# Designing a minibinder for a Streptomyces DsbA family protein

The target is a DsbA family protein from Streptomyces.

Target sequence: MSDSTPAAPVVLDIWCDLECPDCHQALSDVRAVRARYGDRVEIRLRHFPLEKHKHAYAAAQAAEEATAQGQDWPYIEALLARTADLGRTGEPVLLDVARELDLDAEEFDTALIDGRHLLIVDADQAEGKAIGVTAT

Starting binder sequence: DSSAFIRIYPAAVVDPSDSLTFPINADDDGDDTIDAILDAFDAFLDTFEESVPDPDAEDLKEIMKEALEDLKEILRRRLRRQ

This is the structural model for those sequences.
């Protein structure tokens, strides 16, 4: 519930694992919907890290930290362009993306270490499971 | 190979039956599966229209219909690319 901003009349939630290459194209396509509808449709990324993706939880937390720093979608898009590097290298890629966007990379590193966004990630995953998002 | 999964709904929804949930990047070689998803979109809109009879809700219904038509085209394009 939002009581401080005019709510978009339509909400589109999309559950994604940010280490999954298939989600890259889906997120790009869905964001084009917002471009056509402006403030009439709000797109919300919901996290669904899969157990088989060792860095998916860290990527989800990094996306939440980018949100806290005011640049959620530029971060998410840049990270999705590096899915192969994320799978191979892990958390250094998350910090490199933050630096490239001139975000506070030291705060990113701290947030990943202290786990401040894990509750949001876990809540998204639980809700996804409840509506039938598949965990394989 | 996880699917991206979408839920679309009016922001003022208090009833889960007023939302439509579907995978958007499922692999599918045939138009029949996509047609079934598109039929579910149309059935959802019929039910939604009946449960939101307020004349001031016509803009909401139009936004939902337009967004669903765009999602239908996204689904069709993903099939053609595979």
């Amino acid at each position: 519930m939002s009581d401080s901003t005019p709510a978009a009349p339509v909400v589109l939630d999309i559950w994604c694992d940010l280490e999954c290459p298939d989600c890259h194209q889906a997120l790009s396509d869905v964001r084009a919907v917002r471009a056509r509808y402006g403030d009439r449709v709000e797109i919300r990324l919901r996290h669904f890290p899969l157990e088989k993706h060792k860095h998916a939880y860290a990527a989800a937390q990094a996306a939440e930290e980018a949100t806290a720093q005011g640049q959620d979608w530029p971060y998410i898009e840049a990270l999705l362009a590096r899915t192969a590097d994320l799978g191979r290298t892990g958390e250094p890629v998350l910090l490199d993306v933050a630096r490239e966007l001139d975000l506070d990379a030291e705060e990113f590193d701290t947030a990943l270490i202290d786990g401040r966004h894990l509750l949001i990630v876990d809540a998204d995953q639980a809700e996804g499971k409840a509506i039938g998002v598949t965990a394989t | 190979d996880s699917s991206a999964f979408i839920r679309i709904y009016p922001a003022a929804v208090v009833d889960p039956s007023d939302s439509l949930t579907f995978p958007i990047n499922a692999d599918d070689d045939g138009d029949d599966t996509i047609d079934a998803i598109l039929d579910a979109f149309d059935a959802f809109l019929d039910t939604f229209e009946e449960s939101v009879p307020d004349p001031d809700a016509e803009d909401l219904k139009e936004i939902m219909k337009e967004a669903l038509e765009d999602l239908k085209e996204i689904l069709r394009r993903r099939l053609r690319r595979q």

All structures and effects on binding described here come from computation, not experiment.

## 1. I24L and A67V

Binder Ile24, in a loop, grazes target Ala26 and Val30, while helical Ala67 only brushes target Tyr37. What do leucine and valine do in their places?

The mutant ranks higher and becomes the incumbent, the design to beat. Leu24 settles against target Ala26 and Val67 against Tyr37, although the binder's first strand loses some packing and gains some. Closer nonpolar contact probably helps, but the credit cannot be divided between the substitutions.

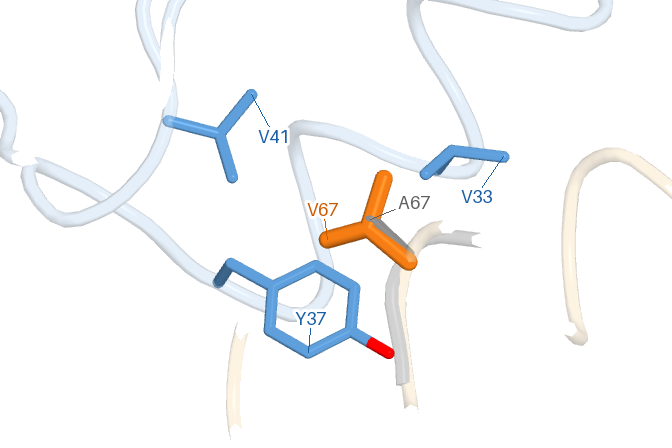
A67V near target Val33, Tyr37 and Val41, with the old side chain gray, the new one orange and target residues blue. Dashes in these pictures mark polar contacts in a single prediction; some don't hold up in repeat predictions, and the text doesn't count them.

## 2. F5W and A11P

On the binder's first strand, Phe5 lies against target Gly132 and Val133 and forms a backbone hydrogen bond with Trp15. Just past the strand, binder Ala11 bonds to the backbone of target Pro9. How do a larger ring and a proline fare?

The pair is predicted to be deleterious. Trp5 keeps phenylalanine's contacts. Pro11 touches target Ala8, Pro9 and Val10 but loses the backbone bond. Proline has no amide hydrogen to donate, making it the likelier cause.

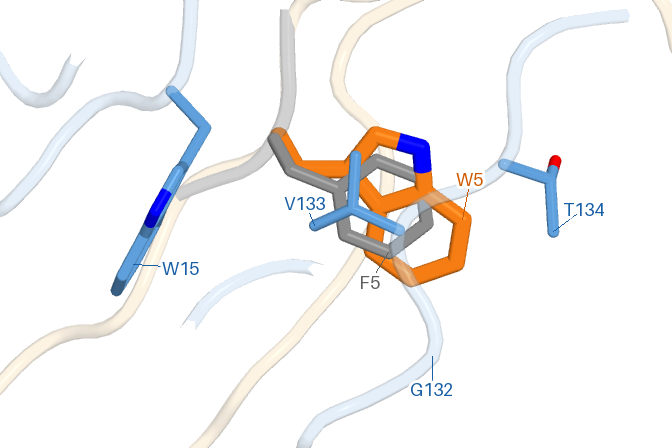
F5W beside target Trp15, Gly132, Val133 and Thr134.

## 3. A4V and A11P

Binder Ala4 sits loosely near target Ile14, Trp15, Cys16, Cys23 and Ala26, and Ala11 has its backbone bond to target Pro9. What if valine at position 4 accompanies the proline?

The modelled interface deteriorates. Val4 packs against target Cys16, Cys23 and Ala26, but Pro11 again lacks the backbone bond, and binder Tyr9 loses a hydrogen bond to target Arg44. Suspicion falls on the substitution shared with the previous mutant.

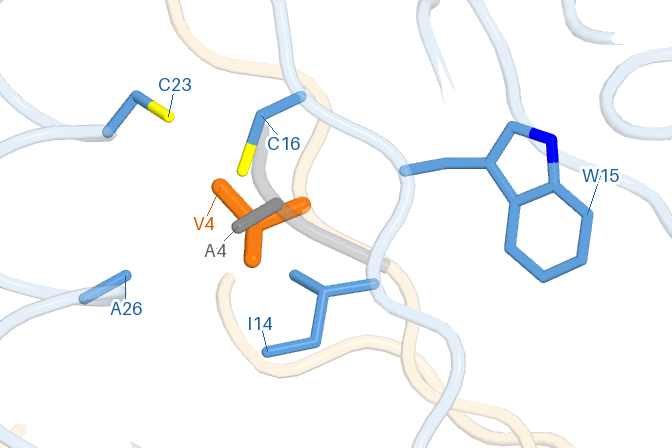
A4V among target Ile14, Trp15, Cys16, Cys23 and Ala26.

## 4. F5S and Y9W

Binder Phe5 covers target Gly132 and Val133. Along the same strand, Tyr9 rests on target Val11 and Asp13 and hydrogen-bonds to Asp13 and Arg44. Can one position shrink while the other grows?

This mutant is a poorer predicted binder. Ser5 loses target Gly132, while Trp9 still bonds to Asp13 but gives up packing on it and the bond to Arg44. Tryptophan can donate a hydrogen bond but cannot accept one as tyrosine's hydroxyl does, which may contribute.

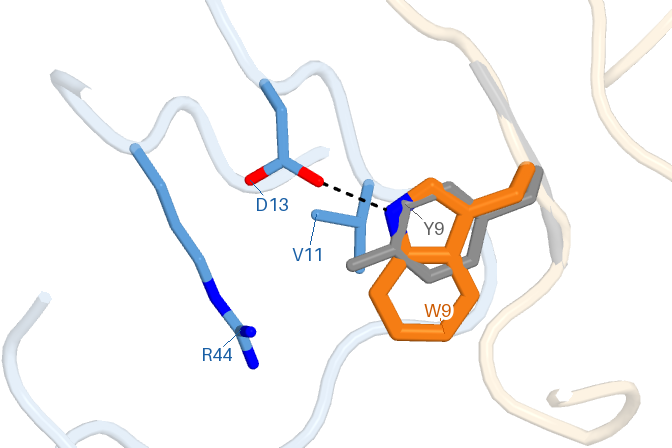
Y9W with target Val11, Asp13 and Arg44.

## 5. S2H and I6V

Binder Ser2, in the opening loop, touches target Cys20, and Ile6, on the strand, touches target Ile14. Does histidine at the first and valine at the second matter?

The change is predicted to be neutral, so the incumbent stays. His2 merely skims target Asp22, and Val6 keeps the Ile14 contact. Valine, branched and nonpolar like isoleucine, seems able to do the same job.

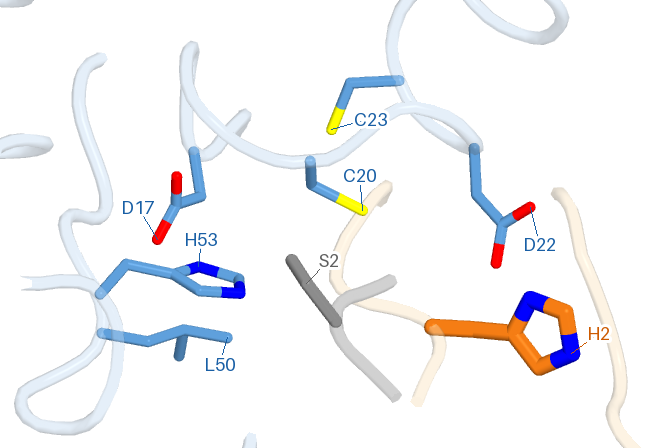
S2H near target Asp17, Cys20, Asp22, Cys23, Leu50 and His53.

## 6. S2F and I6K

Binder Ser2 and Ile6 still meet target Cys20 and Ile14, respectively. What happens with phenylalanine and lysine?

The mutant ranks far lower, and its pose shifts. Phe2 makes little contact. Lys6 now pairs with the backbone of target Asp13 and lies against Trp15 and Val133, while binder Phe5 loses its bond to Trp15. The strand appears to slip out of register, perhaps because a charge is unwelcome beside target Ile14, though Phe2 may share the blame.

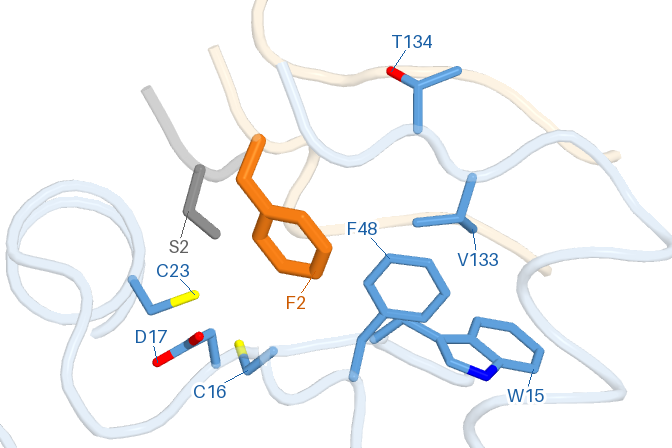
S2F with target Trp15, Cys16, Asp17, Cys23, Phe48, Val133 and Thr134.

## 7. S2Q and M64Q

Binder Ser2 contacts target Cys20, and Met64, on the second helix, contacts target Val10. How does glutamine serve at both?

The predicted effect is strongly deleterious. Gln2 reaches target Cys23 and Leu50, and Gln64 still touches Val10, so the contacts hardly explain so large a drop. One possibility is the cost of burying a polar amide where methionine meets a nonpolar surface.

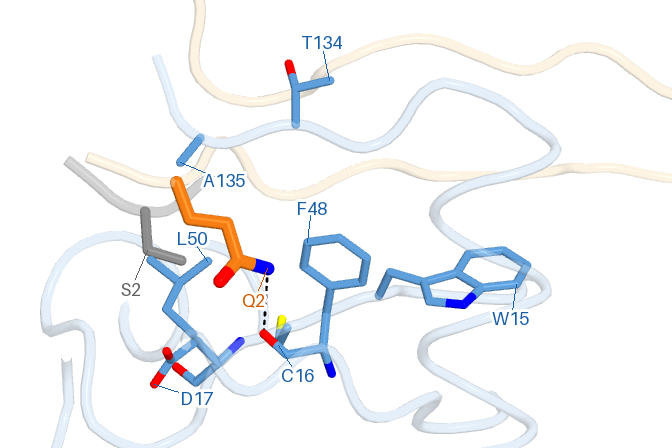
S2Q with target Trp15, Cys16, Asp17, Phe48, Leu50, Thr134 and Ala135.

## 8. F5N and I74H

Binder Phe5 packs against target Gly132 and Val133, and helical Ile74 against target Asp29. What follows when both become polar?

The ranking is essentially unchanged, and the incumbent stands. Asn5 keeps the backbone bond to target Trp15 but loses Gly132. His74 adds a hydrogen bond to target Asp29, and binder Leu71 gains contact with Asp29 and Val33. Gains and losses may cancel; in this combination, position 5 manages without a ring.

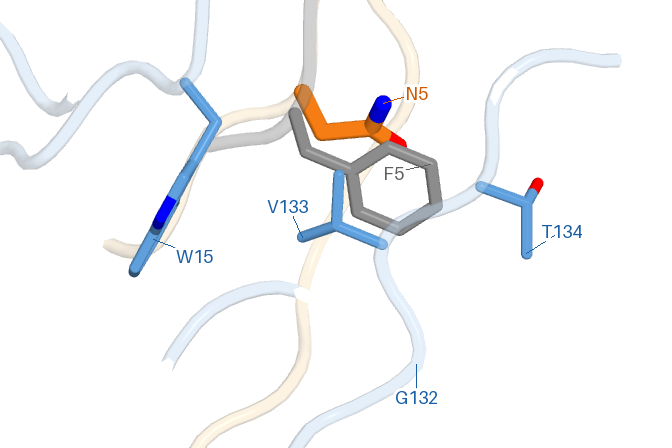
F5N beside target Trp15, Gly132, Val133 and Thr134.

## 9. D1Q and I74K

Binder Asp1 forms a salt bridge with target Lys52, and Ile74 leans on target Asp29. Is it useful to remove a negative charge at one site and add a positive charge at the other?

The result is a poorer predicted binder. Gln1 only brushes target Thr136, and Lys74 touches Asp29 without forming a salt bridge. An ion pair is lost and not replaced, which plausibly accounts for the decline.

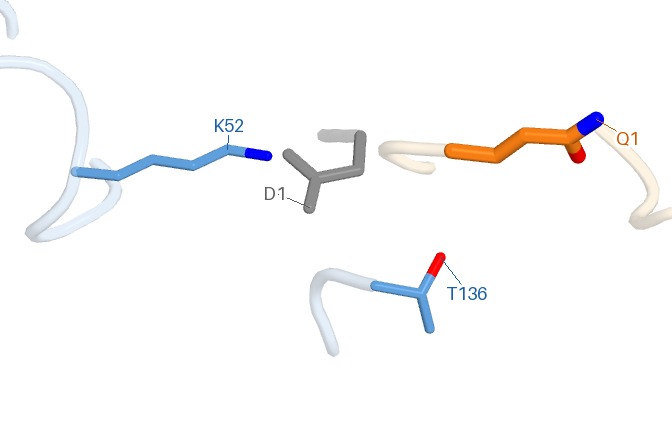
D1Q with target Lys52 and Thr136.

## 10. Y9L and D28N

Binder Tyr9 engages target Val11, Asp13 and Arg44, whereas Asp28, in a binder loop, has no lasting target contact. How do leucine and asparagine compare?

The modelled interface deteriorates. Leu9 retains only the backbone bond to target Val11, and Asn28 remains unengaged. The likely cause is the loss of tyrosine's ring packing and hydroxyl, which suit this partly charged patch.

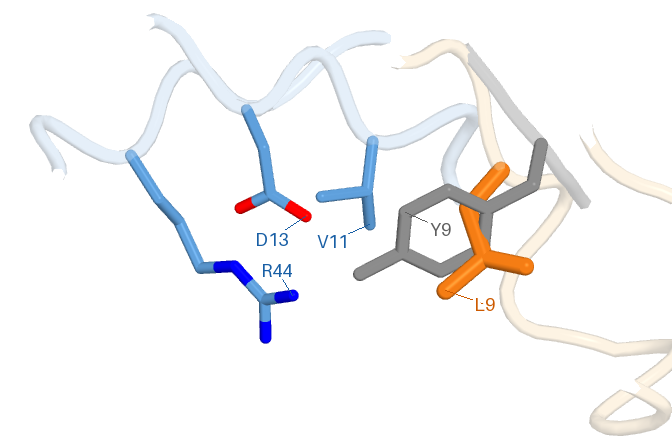
Y9L with target Val11, Asp13 and Arg44.

## 11. F5W and T21V

Binder Phe5 lies over target Gly132 and Val133, and Thr21, on the second strand, grazes target Ile131. What do tryptophan and valine bring together?

They are predicted to be beneficial, and this mutant becomes the incumbent. Trp5 preserves the old contacts, Val21 packs against target Ile131, and binder Ala4 regains target Ile14. Exchanging threonine's hydroxyl for a methyl probably suits its nonpolar neighbor, though neither substitution is tested alone. The result also supports blaming proline in mutant 2.

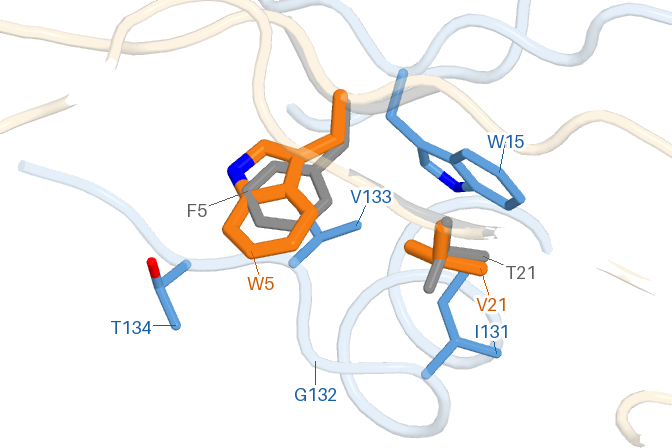
F5W and T21V with target Trp15, Ile131, Gly132, Val133 and Thr134.

## 12. S2T and M64R

Binder Ser2 now hovers near target Cys20, Asp22, Leu50, His53 and Thr136, while Met64 rests on target Val10. Can threonine and arginine take over?

The mutant ranks much lower. It has no reliably modelled pose, so there are no new contacts to read. As in mutant 7, replacing the methionine with a polar residue may be costly, but both mutants also alter position 2.

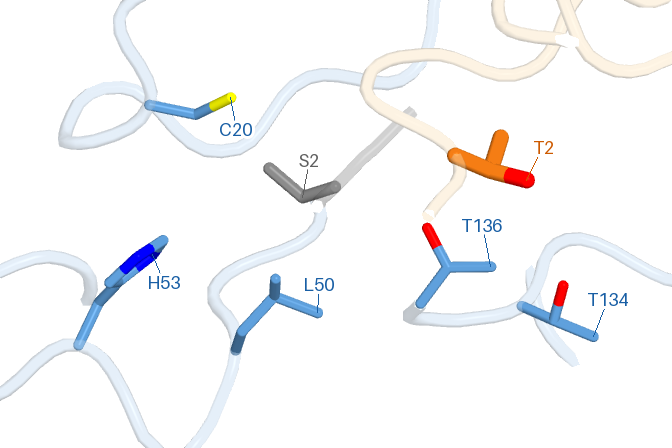
S2T, laid onto the incumbent's pose, with target Cys20, Leu50, His53, Thr134 and Thr136.

## 13. S3V and A4V

At the start of the binder's strand, Ser3 makes glancing contact with target Trp15 and Thr136, and Ala4 touches target Ile14. What do two valines change?

The modelled interface improves, and the mutant is the new incumbent. Val3 meets target Asp17, Phe48 and Leu50, while Val4 adds Cys23 and Ala26. Binder Ser2 gains hydrogen bonds to target Asp22 and the Thr136 backbone. Valine favors strands and probably fills these largely nonpolar sites better.

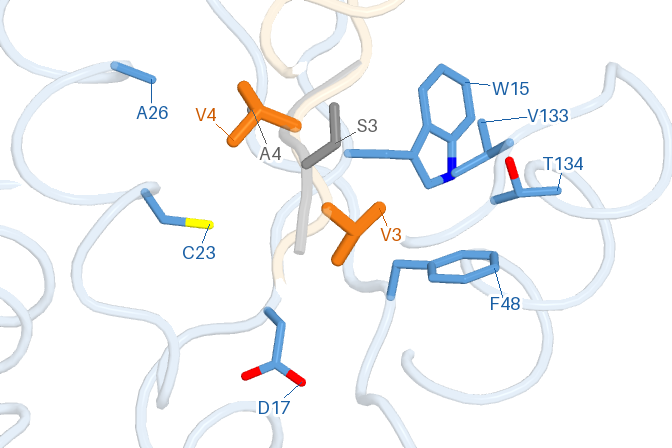
S3V and A4V with target Trp15, Asp17, Cys23, Ala26, Phe48, Val133 and Thr134.

## 14. D56R and L60H

On the binder's second helix, Asp56 makes no persistent target contact and Leu60 lies against target Pro9. How do arginine and histidine perform?

The substitutions are predicted to be deleterious. Arg56 finds no steady partner and His60 still touches target Pro9, so the contacts offer no clear explanation. Histidine may be a less comfortable neighbor for proline's nonpolar ring.

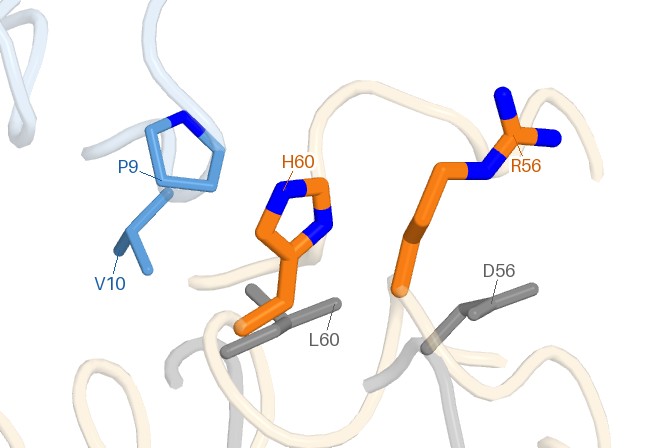
L60H and D56R, shown with target Pro9 and Val10.

## 15. L24G and E66F

Binder Leu24 now only skims target Ala26 and Val30. Helical Glu66 packs against target Tyr37 and bonds to it through its own backbone. What comes of deleting one side chain and making the other aromatic?

This is a far poorer predicted binder. Gly24 has no steady contact, Phe66 keeps both interactions with target Tyr37, and binder Arg77 and Arg78 lose salt bridges to target Asp29 and Asp22, although Arg78 gains one to Asp29. Glycine may loosen the loop or the binder's core, but Phe66 cannot be cleared.

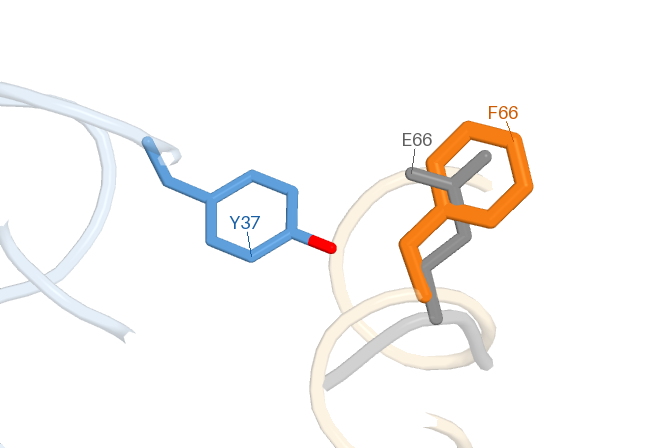
E66F beside target Tyr37.

## 16. V3G and D70L

Binder Val3 contacts target Asp17, Phe48 and Leu50. Helical Asp70 touches target Val33, forms a salt bridge with Arg36 and hydrogen-bonds to Tyr37. Are glycine and leucine a good exchange?

The mutant ranks lower. Gly3 loses valine's packing, and binder Ser2 and Trp5 lose bonds to the target's backbone. Leu70 lies against target Val33 and Tyr37 but cannot reproduce aspartate's polar interactions. Either loss could explain the outcome.

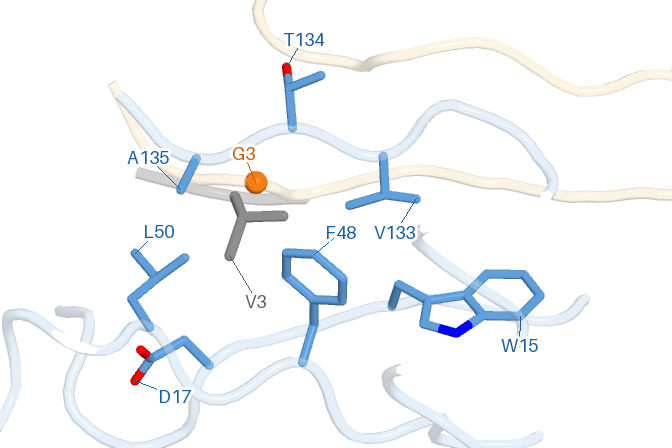
V3G with target Trp15, Asp17, Phe48, Leu50, Val133, Thr134 and Ala135.

## 17. D56R and E66G

Binder Asp56 has no regular target partner, and Glu66 meets target Tyr37 through both packing and a backbone bond. What do arginine and glycine do here?

The predicted effect is neutral, and the incumbent remains. Arg56 stays unengaged, while Gly66 loses the packing but keeps the bond, suggesting that the glutamate side chain is dispensable. The tolerance of Arg56 also points to His60 as the problem in mutant 14.

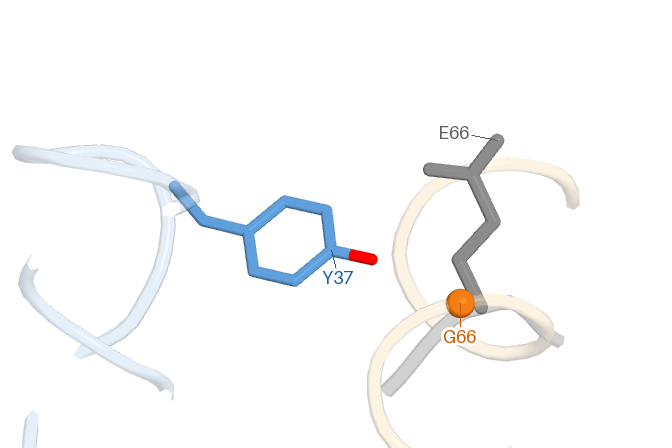
E66G beside target Tyr37.

## What this target wants from a binder

The best design is mutant 13, carrying S3V, A4V, F5W, T21V, I24L and A67V. It ranks far higher than the start, and its interface is predicted with confidence.

Final binder sequence: DSVVWIRIYPAAVVDPSDSLVFPLNADDDGDDTIDAILDAFDAFLDTFEESVPDPDAEDLKEIMKEVLEDLKEILRRRLRRQ

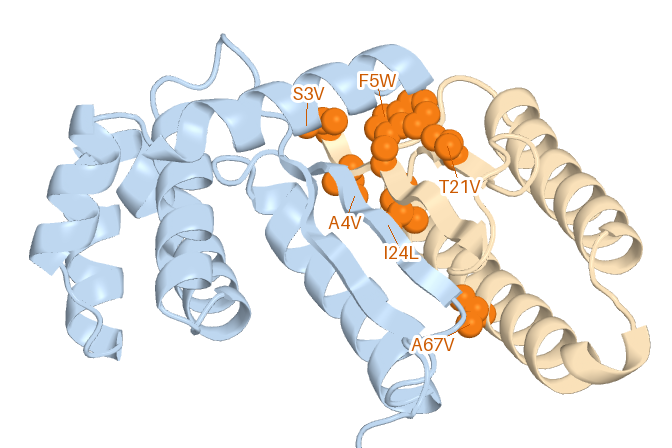
The whole final complex, with the target pale blue, the binder pale orange and side chains that differ from the start as orange spheres.

The predictions favor a binder strand paired with the target's own, with backbone bonds from binder positions 5, 7, 9 and 11 to target Trp15, Asp13, Val11 and Pro9. Along it, they favor valines at 3 and 4, a branched nonpolar residue at 6 and tyrosine at 9. Tryptophan fits at 5, although a ring there is not clearly required. Binder Arg7 bridges to target Asp13 and Glu127 but is never varied.

Around the strand, the preferred design places nonpolar binder residues against the target: Val21 on Ile131, Leu60 on Pro9, Met64 on Val10 and Val67 on Tyr37. It also keeps Leu24, and the acidic binder residues Asp1 and Asp70 opposite target Lys52 and Arg36. Positions 56 and 66 appear more permissive.

Since substitutions come in pairs, individual blame is inferred. With that caution, the predictions argue against proline at binder position 11, lysine at 6, glycine at 3 or 24, polar residues at 60 or 64, and replacing Tyr9 or those two aspartates.